# Nanobody substitutions against a Haloarculaceae thioredoxin domain

The target was a thioredoxin domain-containing protein from Haloarculaceae, possibly a single domain of it.

Target sequence: MDTKTEHSVQTVETRDELDDVLATADRVLVMVRTTGCTICKSMEPILDIAAKATDATVVVFNPKHDLDAVEAFDVRSVPTFLLFADGDLIHRRADGFVPAEELIEFTESGSESDV

Starting nanobody sequence: EVQLVESGGGVVQPGGSLRLSCAASGFTFDNVNLYWYRQAAGIERELIASIYDDGDAFYVDSVKGRFTISRDNSENTMYLQMNSLRAEDTGLYYCAAFRLYPESGSLRAYWGQGTLVTVSS

A model of the two together, with the target as the first chain:
């Protein structure tokens, strides 16, 4: 197996860019943010930890220009975390700041129906 | 109550100009990004231009150099100056606002009803 995991956080600004990542990665953690989001800024070091601690591709999605994407994912607050497995959204949470241990557990979860 | 109201649409010849306005009520433009979208018949609406709360502007390639977005925060109004209009610019033009409430992280998107622009000879 020649899997070489990049553990840096990627930033995307459009739905098409996000979809490109979803098409090429098995497990993707997405943090949806906006400019000016203080809680989102505080999550930056936590996302770096999650990228290094898990096999997931970690993406920051700031839909500056793509308001339709915000509505399509029903994002009503930031940060919102979306977990994709094999291109399918399987989990979401919008609880404000998320500690590193909780974000790692969220990222590694495998169930579509978590309550 | 928050409202966005577009005006300035109409019928214009190819090569002509129009200026659209989007007036807001019920909020101020602080921490608000503003957008112009258009929708041609049978097609999903598309972003054409946006202007951020700091005044920075973005344009899609098809309108770059022909359209100018601006905002006047003191009048709660956004504008779109459209020059060198082409038939493919025909459509319903919507303004939209995307407001962040910094204390809670809450987001609200607001849409106008649209103003029709028809470019035909």
């Amino acid at each position: 197996m020649d899997t070489k995991t990049e553990h840096s956080v990627q930033t995307v600004e459009t739905r098409d860019e996000l979809d490109d990542v979803l098409a090429t990665a098995d497990r993707v953690l997405v943090m949806v943010r906006t400019t000016g989001c203080t809680i989102c800024k505080s999550m930056e070091p936590i996302l770096d930890i999650a990228a290094k601690a898990t096999d997931a591709t970690v993406v920051v999605f700031n839909p500056k220009h793509d308001l339709d994407a915000v509505e399509a994912f029903d994002v009503r607050s930031v940060p919102t975390f979306l977990l994709f497995a094999d291109g399918d959204l399987i989990h979401r949470r919008a609880d404000g700041f998320v500690p590193a241990e909780e974000l790692i557990e969220f990222t590694e979860s495998g169930s579509e129906s978590d309550v | 109550e928050v409202q966005l109201v577009e005006s300035g649409g109409g019928v214009v010849q190819p090569g002509g100009s129009l200026r659209l306005s989007c007036a807001a009520s019920g909020f101020t433009f602080d921490n608000v990004n503003l957008y112009w979208y258009r929708q041609a018949a049978g097609i999903e609406r598309e972003l054409i231009a946006s202007i951020y709360d700091d005044g920075d502007a973005f344009y899609v390639d098809s309108v770059k150099g022909r359209f100018t977005i601006s905002r006047d925060n003191s009048e709660n109004t956004m504008y779109l100056q459209m020059n060198s209009l082409r038939a493919e610019d025909t459509g319903l033009y919507y303004c939209a606002a995307f407001r962040l409430y910094p204390e809670s992280g809450s987001l609200r998107a607001y849409w106008g009803q649209g103003t029709l622009v028809t470019v035909s000879s």

The site comprised loop and helix residues in three stretches of the target: Thr34 to Ile39, Lys64 to Glu71, and Val75 to Val78. Numbering is sequential along each chain and follows no antibody scheme. All structures and binding outcomes here were predicted by computation, and none was measured. Each design was compared with its parent, the best binder up to that point.

## Phe58Ala

The binder was modified by Phe58Ala in CDR2, and its predicted affinity fell. The phenyl ring had rested against target His65. With alanine the binder could not be placed reliably, suggesting that the starting design depended on that packing.

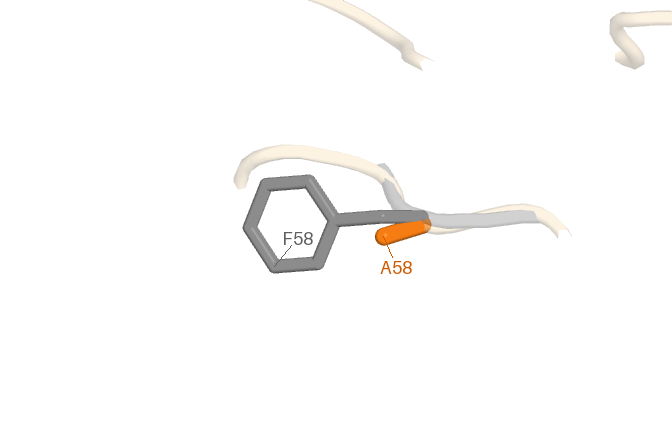
Phe58Ala, with the old binder overlaid on the new pose, the old side chain gray and the new one orange; target residues, blue in other close-ups, are too distant to appear. Throughout, dashed lines are the polar contacts of just the one model drawn; only those that persist from model to model count as bonds in the text.

## Phe58Asn

Compared with the parent, Phe58Asn was negative for computed binding. The model again gave no dependable pose. In this background, a small polar amide apparently could not replace the ring against target His65.

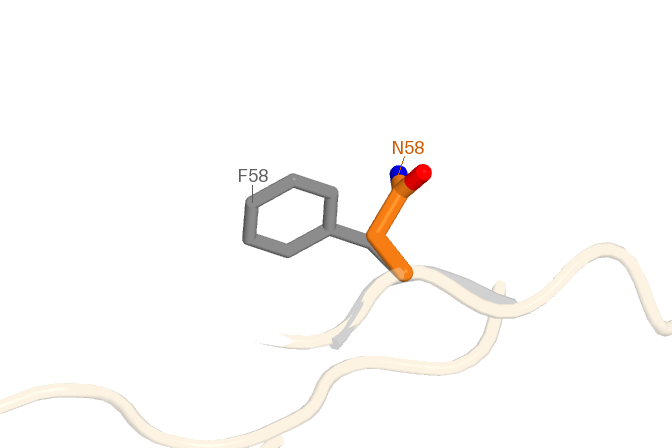
Phe58Asn, with the old binder overlaid on the new pose and no target residue near enough to draw.

## Gly105Lys

Predicted affinity went down with Gly105Lys in CDR3. Glycine had made a backbone-to-backbone hydrogen bond with target Val78. A long, charged side chain may have disturbed the loop, but the new pose was too uncertain to tell.

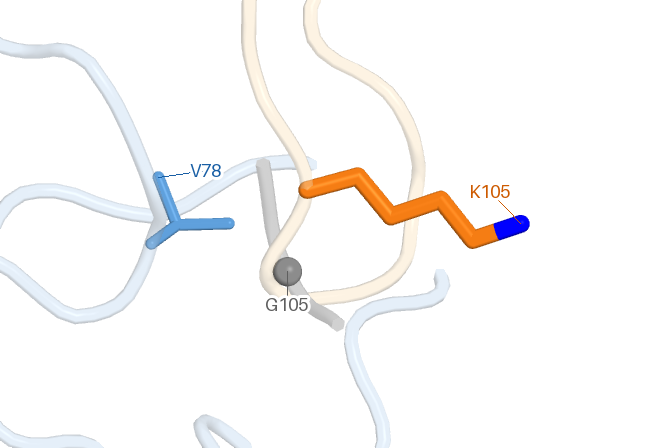
Gly105Lys beside target Val78.

## Leu107Val

The Leu107Val form, altered in CDR3, was predicted to bind better than the parent. Both residues bonded backbone to backbone with target Arg76 and touched target Ser77 and Val78. Valine gave up target Thr34 and added packing against target Val75 and Arg76, so its compact, branched shape may have suited that loop in this background. This design became the parent.

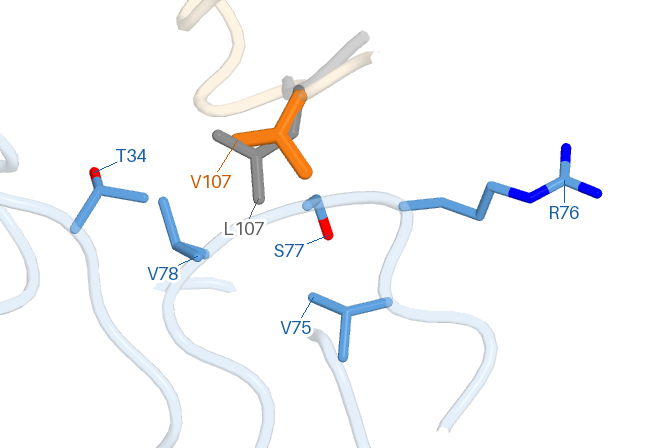
Leu107Val with target Thr34 and Val75 to Val78.

## Val107Gly

When Val107Gly was put into the binder, predicted affinity fell sharply. No reliable complex emerged. Glycine has no side chain to lay against target Val75 to Val78, and its flexibility may also have loosened the backbone pairing.

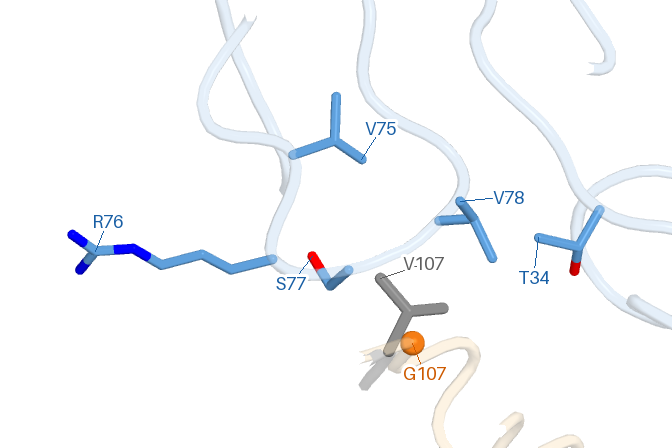
Val107Gly with target Thr34 and Val75 to Val78.

## Val107Tyr

Modifying the binder by Val107Tyr greatly lowered its predicted affinity. Valine's fit along target Val75 to Val78 gave way to an uncertain pose. The phenol ring was probably too bulky for a position held so close to the target backbone.

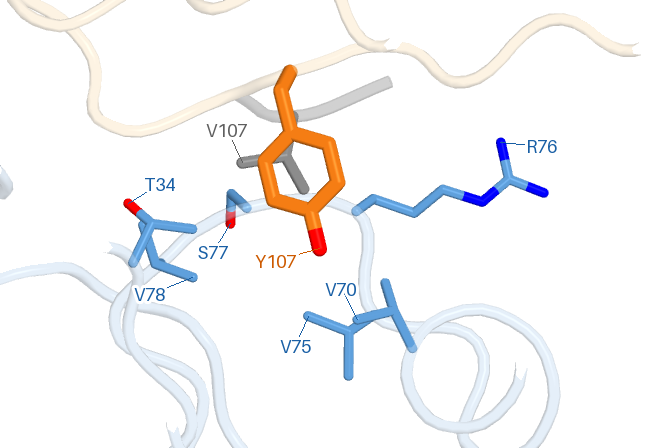
Val107Tyr with target Thr34, Val70 and Val75 to Val78.

## Val107Trp

Relative to the parent, Val107Trp was strongly negative for computed binding. The still larger indole also left the binder without a trustworthy placement, consistent with limited room beside the target loop. The parent kept Val107.

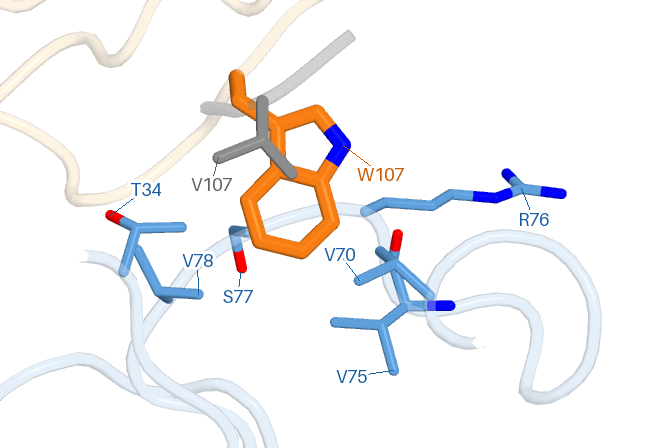
Val107Trp with target Thr34, Val70 and Val75 to Val78.

## Ala109Thr

Predicted affinity went up with Ala109Thr in CDR3. Both residues lay against target Leu67, which the larger threonine may have covered more fully.

Elsewhere, binder Tyr37 gained a hydrogen bond to target Asp68 as binder Arg45 lost its salt bridge to it, and binder Leu100 gained contact with target Gly36. Binder Leu47 and Trp111 lost their packing against target His65 and Leu67, respectively. No single contact clearly explained the gain. Thr109 was carried forward.

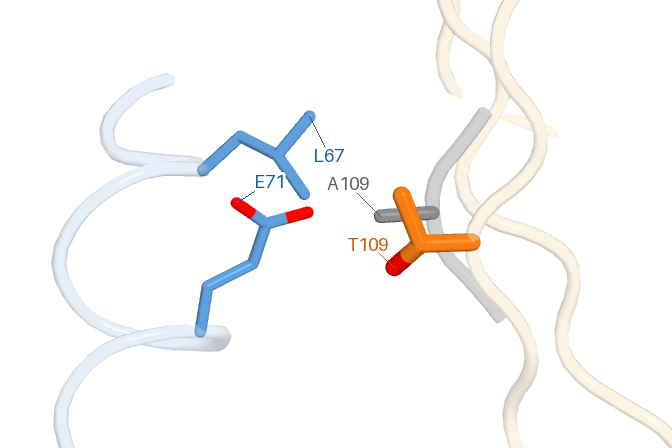
Ala109Thr with target Leu67 and Glu71.

## Tyr52Met

The Tyr52Met form, altered in CDR2, outperformed the parent in predicted binding. Tyrosine had hydrogen-bonded to target Thr35 and Asn62 and leaned on target Thr35 and Lys64. Methionine lay against target Lys64 and His65 instead.

Binder Trp111 gained packing with target Leu67 and Glu71, while binder Asp56 lost a salt bridge to target Lys64. The flexible, nonpolar side chain may have let the surfaces settle together well enough to offset the lost polar bonds. This design became the parent.

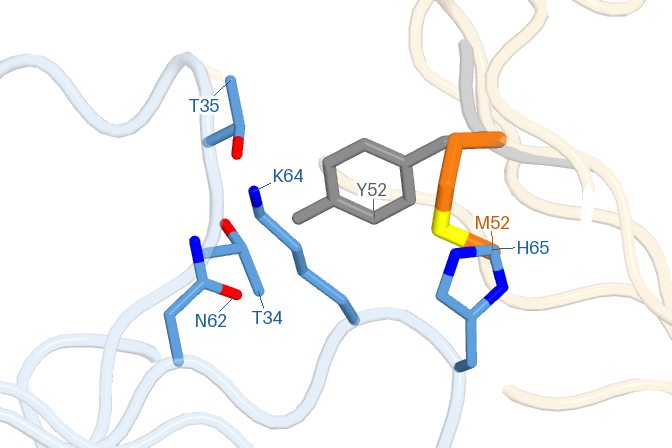
Tyr52Met with target Thr34, Thr35, Asn62, Lys64 and His65.

## Asp56Ser

With Asp56Ser placed in CDR2, expected affinity fell. Aspartate had hydrogen-bonded to target His65, whereas serine made no lasting contact, probably for lack of reach. New packing between binder Tyr37 and target Leu67 apparently did not compensate.

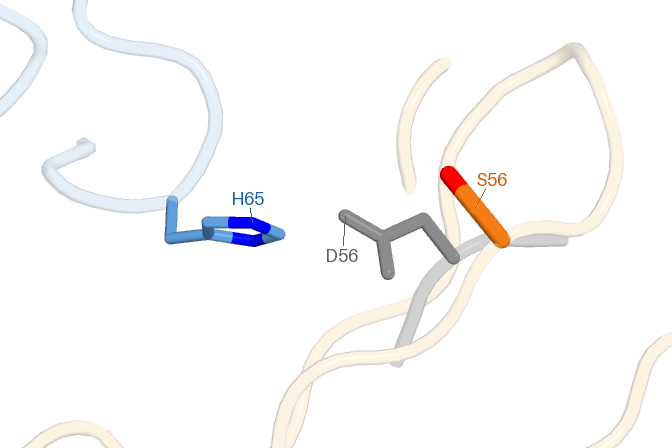
Asp56Ser beside target His65.

## Ser106Asp

The binder was altered by Ser106Asp in CDR3, and its predicted affinity held about steady. Either residue only grazed target Arg76 and Ser77, and the added negative charge formed no salt bridge with the arginine. Ser106 was retained.

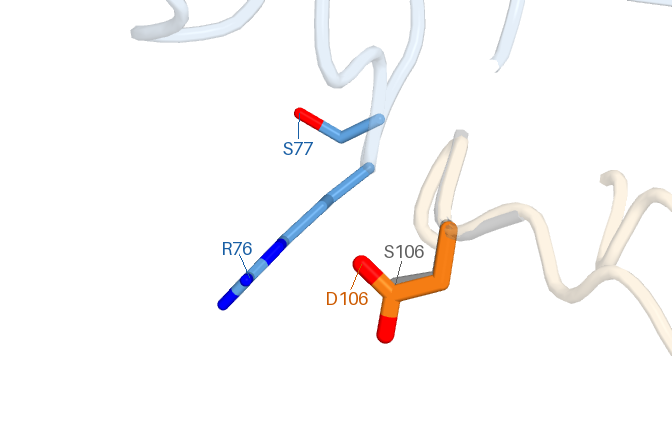
Ser106Asp with target Arg76 and Ser77.

## Gly105His

Set against the parent, Gly105His was unfavorable for computed binding. Histidine kept the backbone bond to target Val78 and reached target Ile39, but other contacts rearranged. Binder Tyr37 exchanged its hydrogen bond to target Asp68 for packing and a backbone bond at target Leu67, and binder Leu47 met target His65. Binder Asp56 lost its bond to target His65, and binder Leu100 left target Gly36. Accommodating a side chain here seemed to cost more than it added.

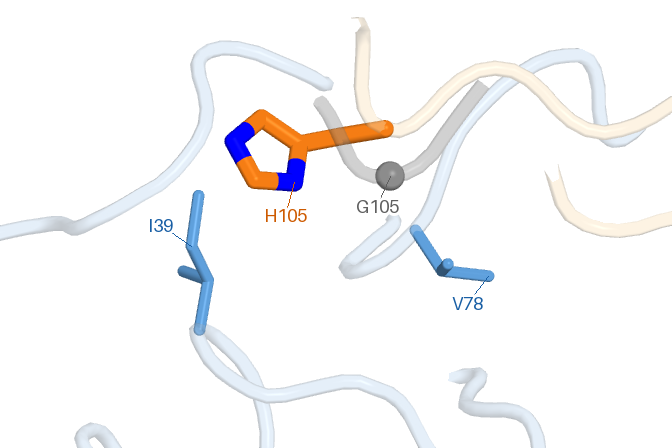
Gly105His with target Ile39 and Val78.

## Val107Leu

Predicted affinity went down with Val107Leu. Leucine kept the backbone bond and the packing against target Val75, Arg76 and Val78, and added target Ser77. Binder Trp111 lost contact with target Leu67, which may have mattered, since the local contacts did not explain the decline.

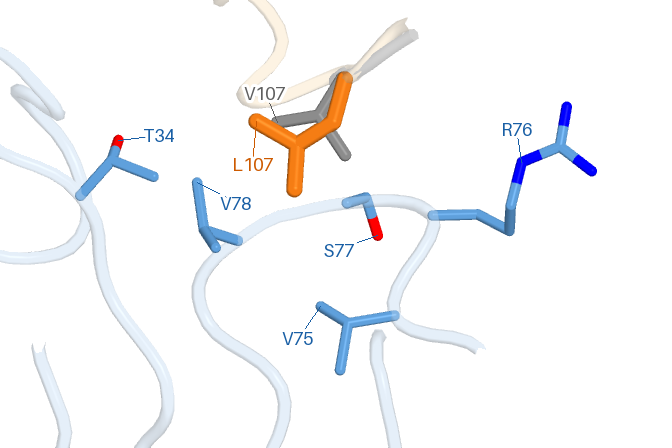
Val107Leu with target Thr34 and Val75 to Val78.

## Tyr35Lys

The Tyr35Lys form, altered in CDR1, was predicted to bind far worse than the parent. Tyrosine had hydrogen-bonded to the backbone of target Lys64 while resting against target His65 and Leu67. Lysine gave no credible pose, plausibly because a flexible, charged chain could not replace a flat ring with a fixed hydroxyl.

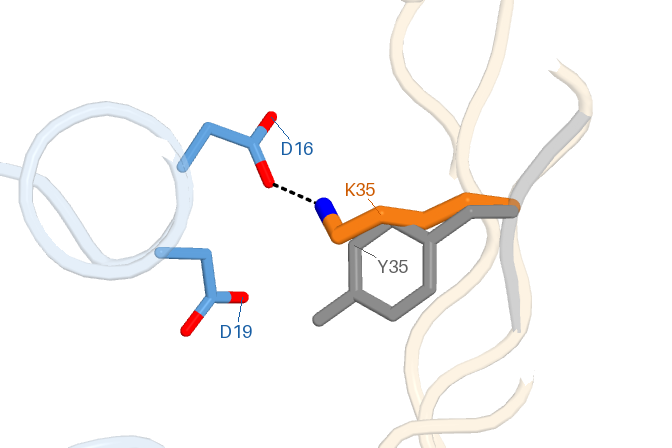
Tyr35Lys, with the old binder overlaid on the new pose and target Asp16 and Asp19 drawn.

## Phe58Ala, Phe98Leu and Val107Leu

When Phe58Ala, Phe98Leu and Val107Leu were introduced together, predicted affinity rose. Ala58 still touched target His65. In CDR3, Leu98 kept target Leu67 and Val70 but released target Thr34, while Leu107 picked up that threonine, left target Val75 and kept its backbone bond. Binder Tyr37 gained packing against target Leu67.

Phe58Ala and Val107Leu had each ranked worse alone, so their effects appeared to depend on background. A smaller residue at 98 may have made room for leucine at 107, but Phe98Leu was never tried alone and no single substitution could be credited. All three were carried forward.

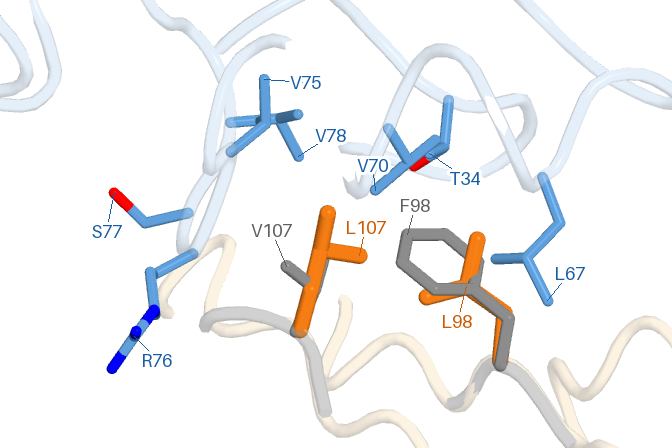
Val107Leu and Phe98Leu with target Thr34, Leu67, Val70 and Val75 to Val78.

## Ala58Asn

Compared with the parent, Ala58Asn was roughly neutral for computed binding. Asparagine touched target His65 as alanine had. Unlike the starting design, this background seemed able to hold its pose without a ring at 58. Ala58 stayed.

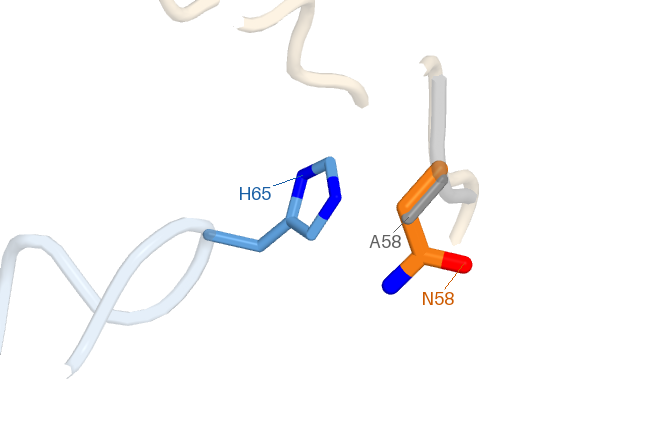
Ala58Asn beside target His65.

## Leu107Asp

Predicted affinity dropped steeply with Leu107Asp. Packing against target Thr34, Arg76 and Val78 disappeared along with the backbone bond to the arginine, and the binder shifted. Binder Gly105 lost its bond to target Val78, which binder Arg108 now touched. Binder Leu100 moved from target Gly36 to Thr34, with binder Tyr101 taking its place. The cost of burying a carboxylate probably drove the rearrangement.

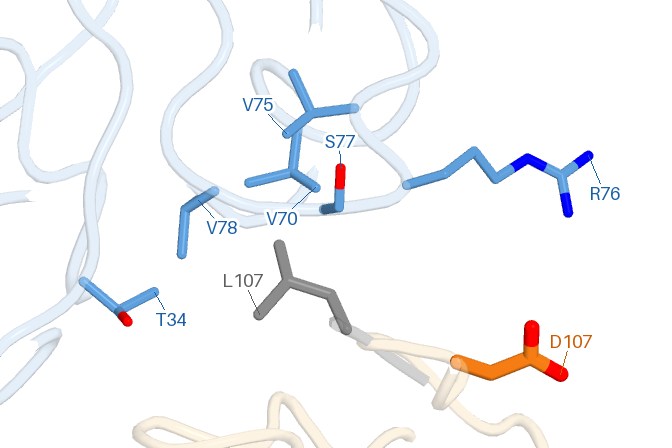
Leu107Asp with target Thr34, Val70 and Val75 to Val78.

## Tyr52Met, Phe58Ala, Phe98Leu and Ala109Thr combined

The best design carried these four substitutions, with position 107 back at its starting leucine. It had a confidently modelled interface and was predicted to bind far better than the start.

Final sequence: EVQLVESGGGVVQPGGSLRLSCAASGFTFDNVNLYWYRQAAGIERELIASIMDDGDAAYVDSVKGRFTISRDNSENTMYLQMNSLRAEDTGLYYCAALRLYPESGSLRTYWGQGTLVTVSS

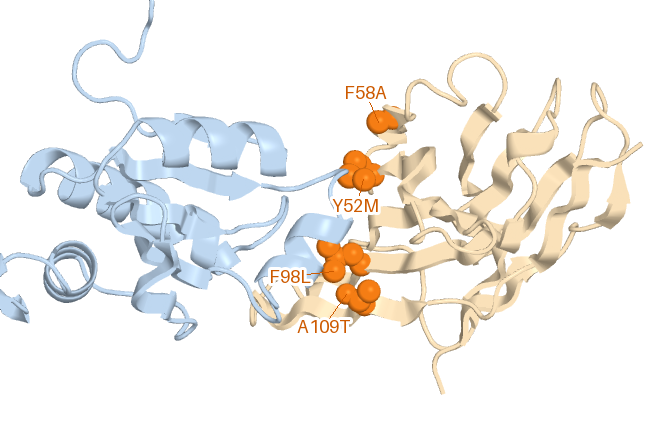
The final complex, with the target pale blue, the binder pale orange and side chains that differ from the start as orange spheres.

## What the target wanted from a binder

Along target Arg76 to Val78, the predictions favored backbone pairing through binder Gly105 and a medium-sized aliphatic residue at 107. Valine did better alongside binder Phe98, while leucine featured with Leu98 in the best design.

Around target Lys64, His65 and Leu67, they favored binder Tyr35 for its ring and hydroxyl, flexible Met52, hydrogen-bonding Asp56 and the modest bulk of Thr109. Binder framework residues Tyr37, Arg45 and Trp111 supplied polar partners for target Asp68 and Glu71, though they were never varied. Binder position 106 tolerated aspartate, and 58 accepted small residues only in the later background.

The substitutions most strongly disfavored were glycine, large aromatics or aspartate at binder position 107, and lysine at 35. Lysine or histidine at 105 and serine at 56 also lowered predicted affinity.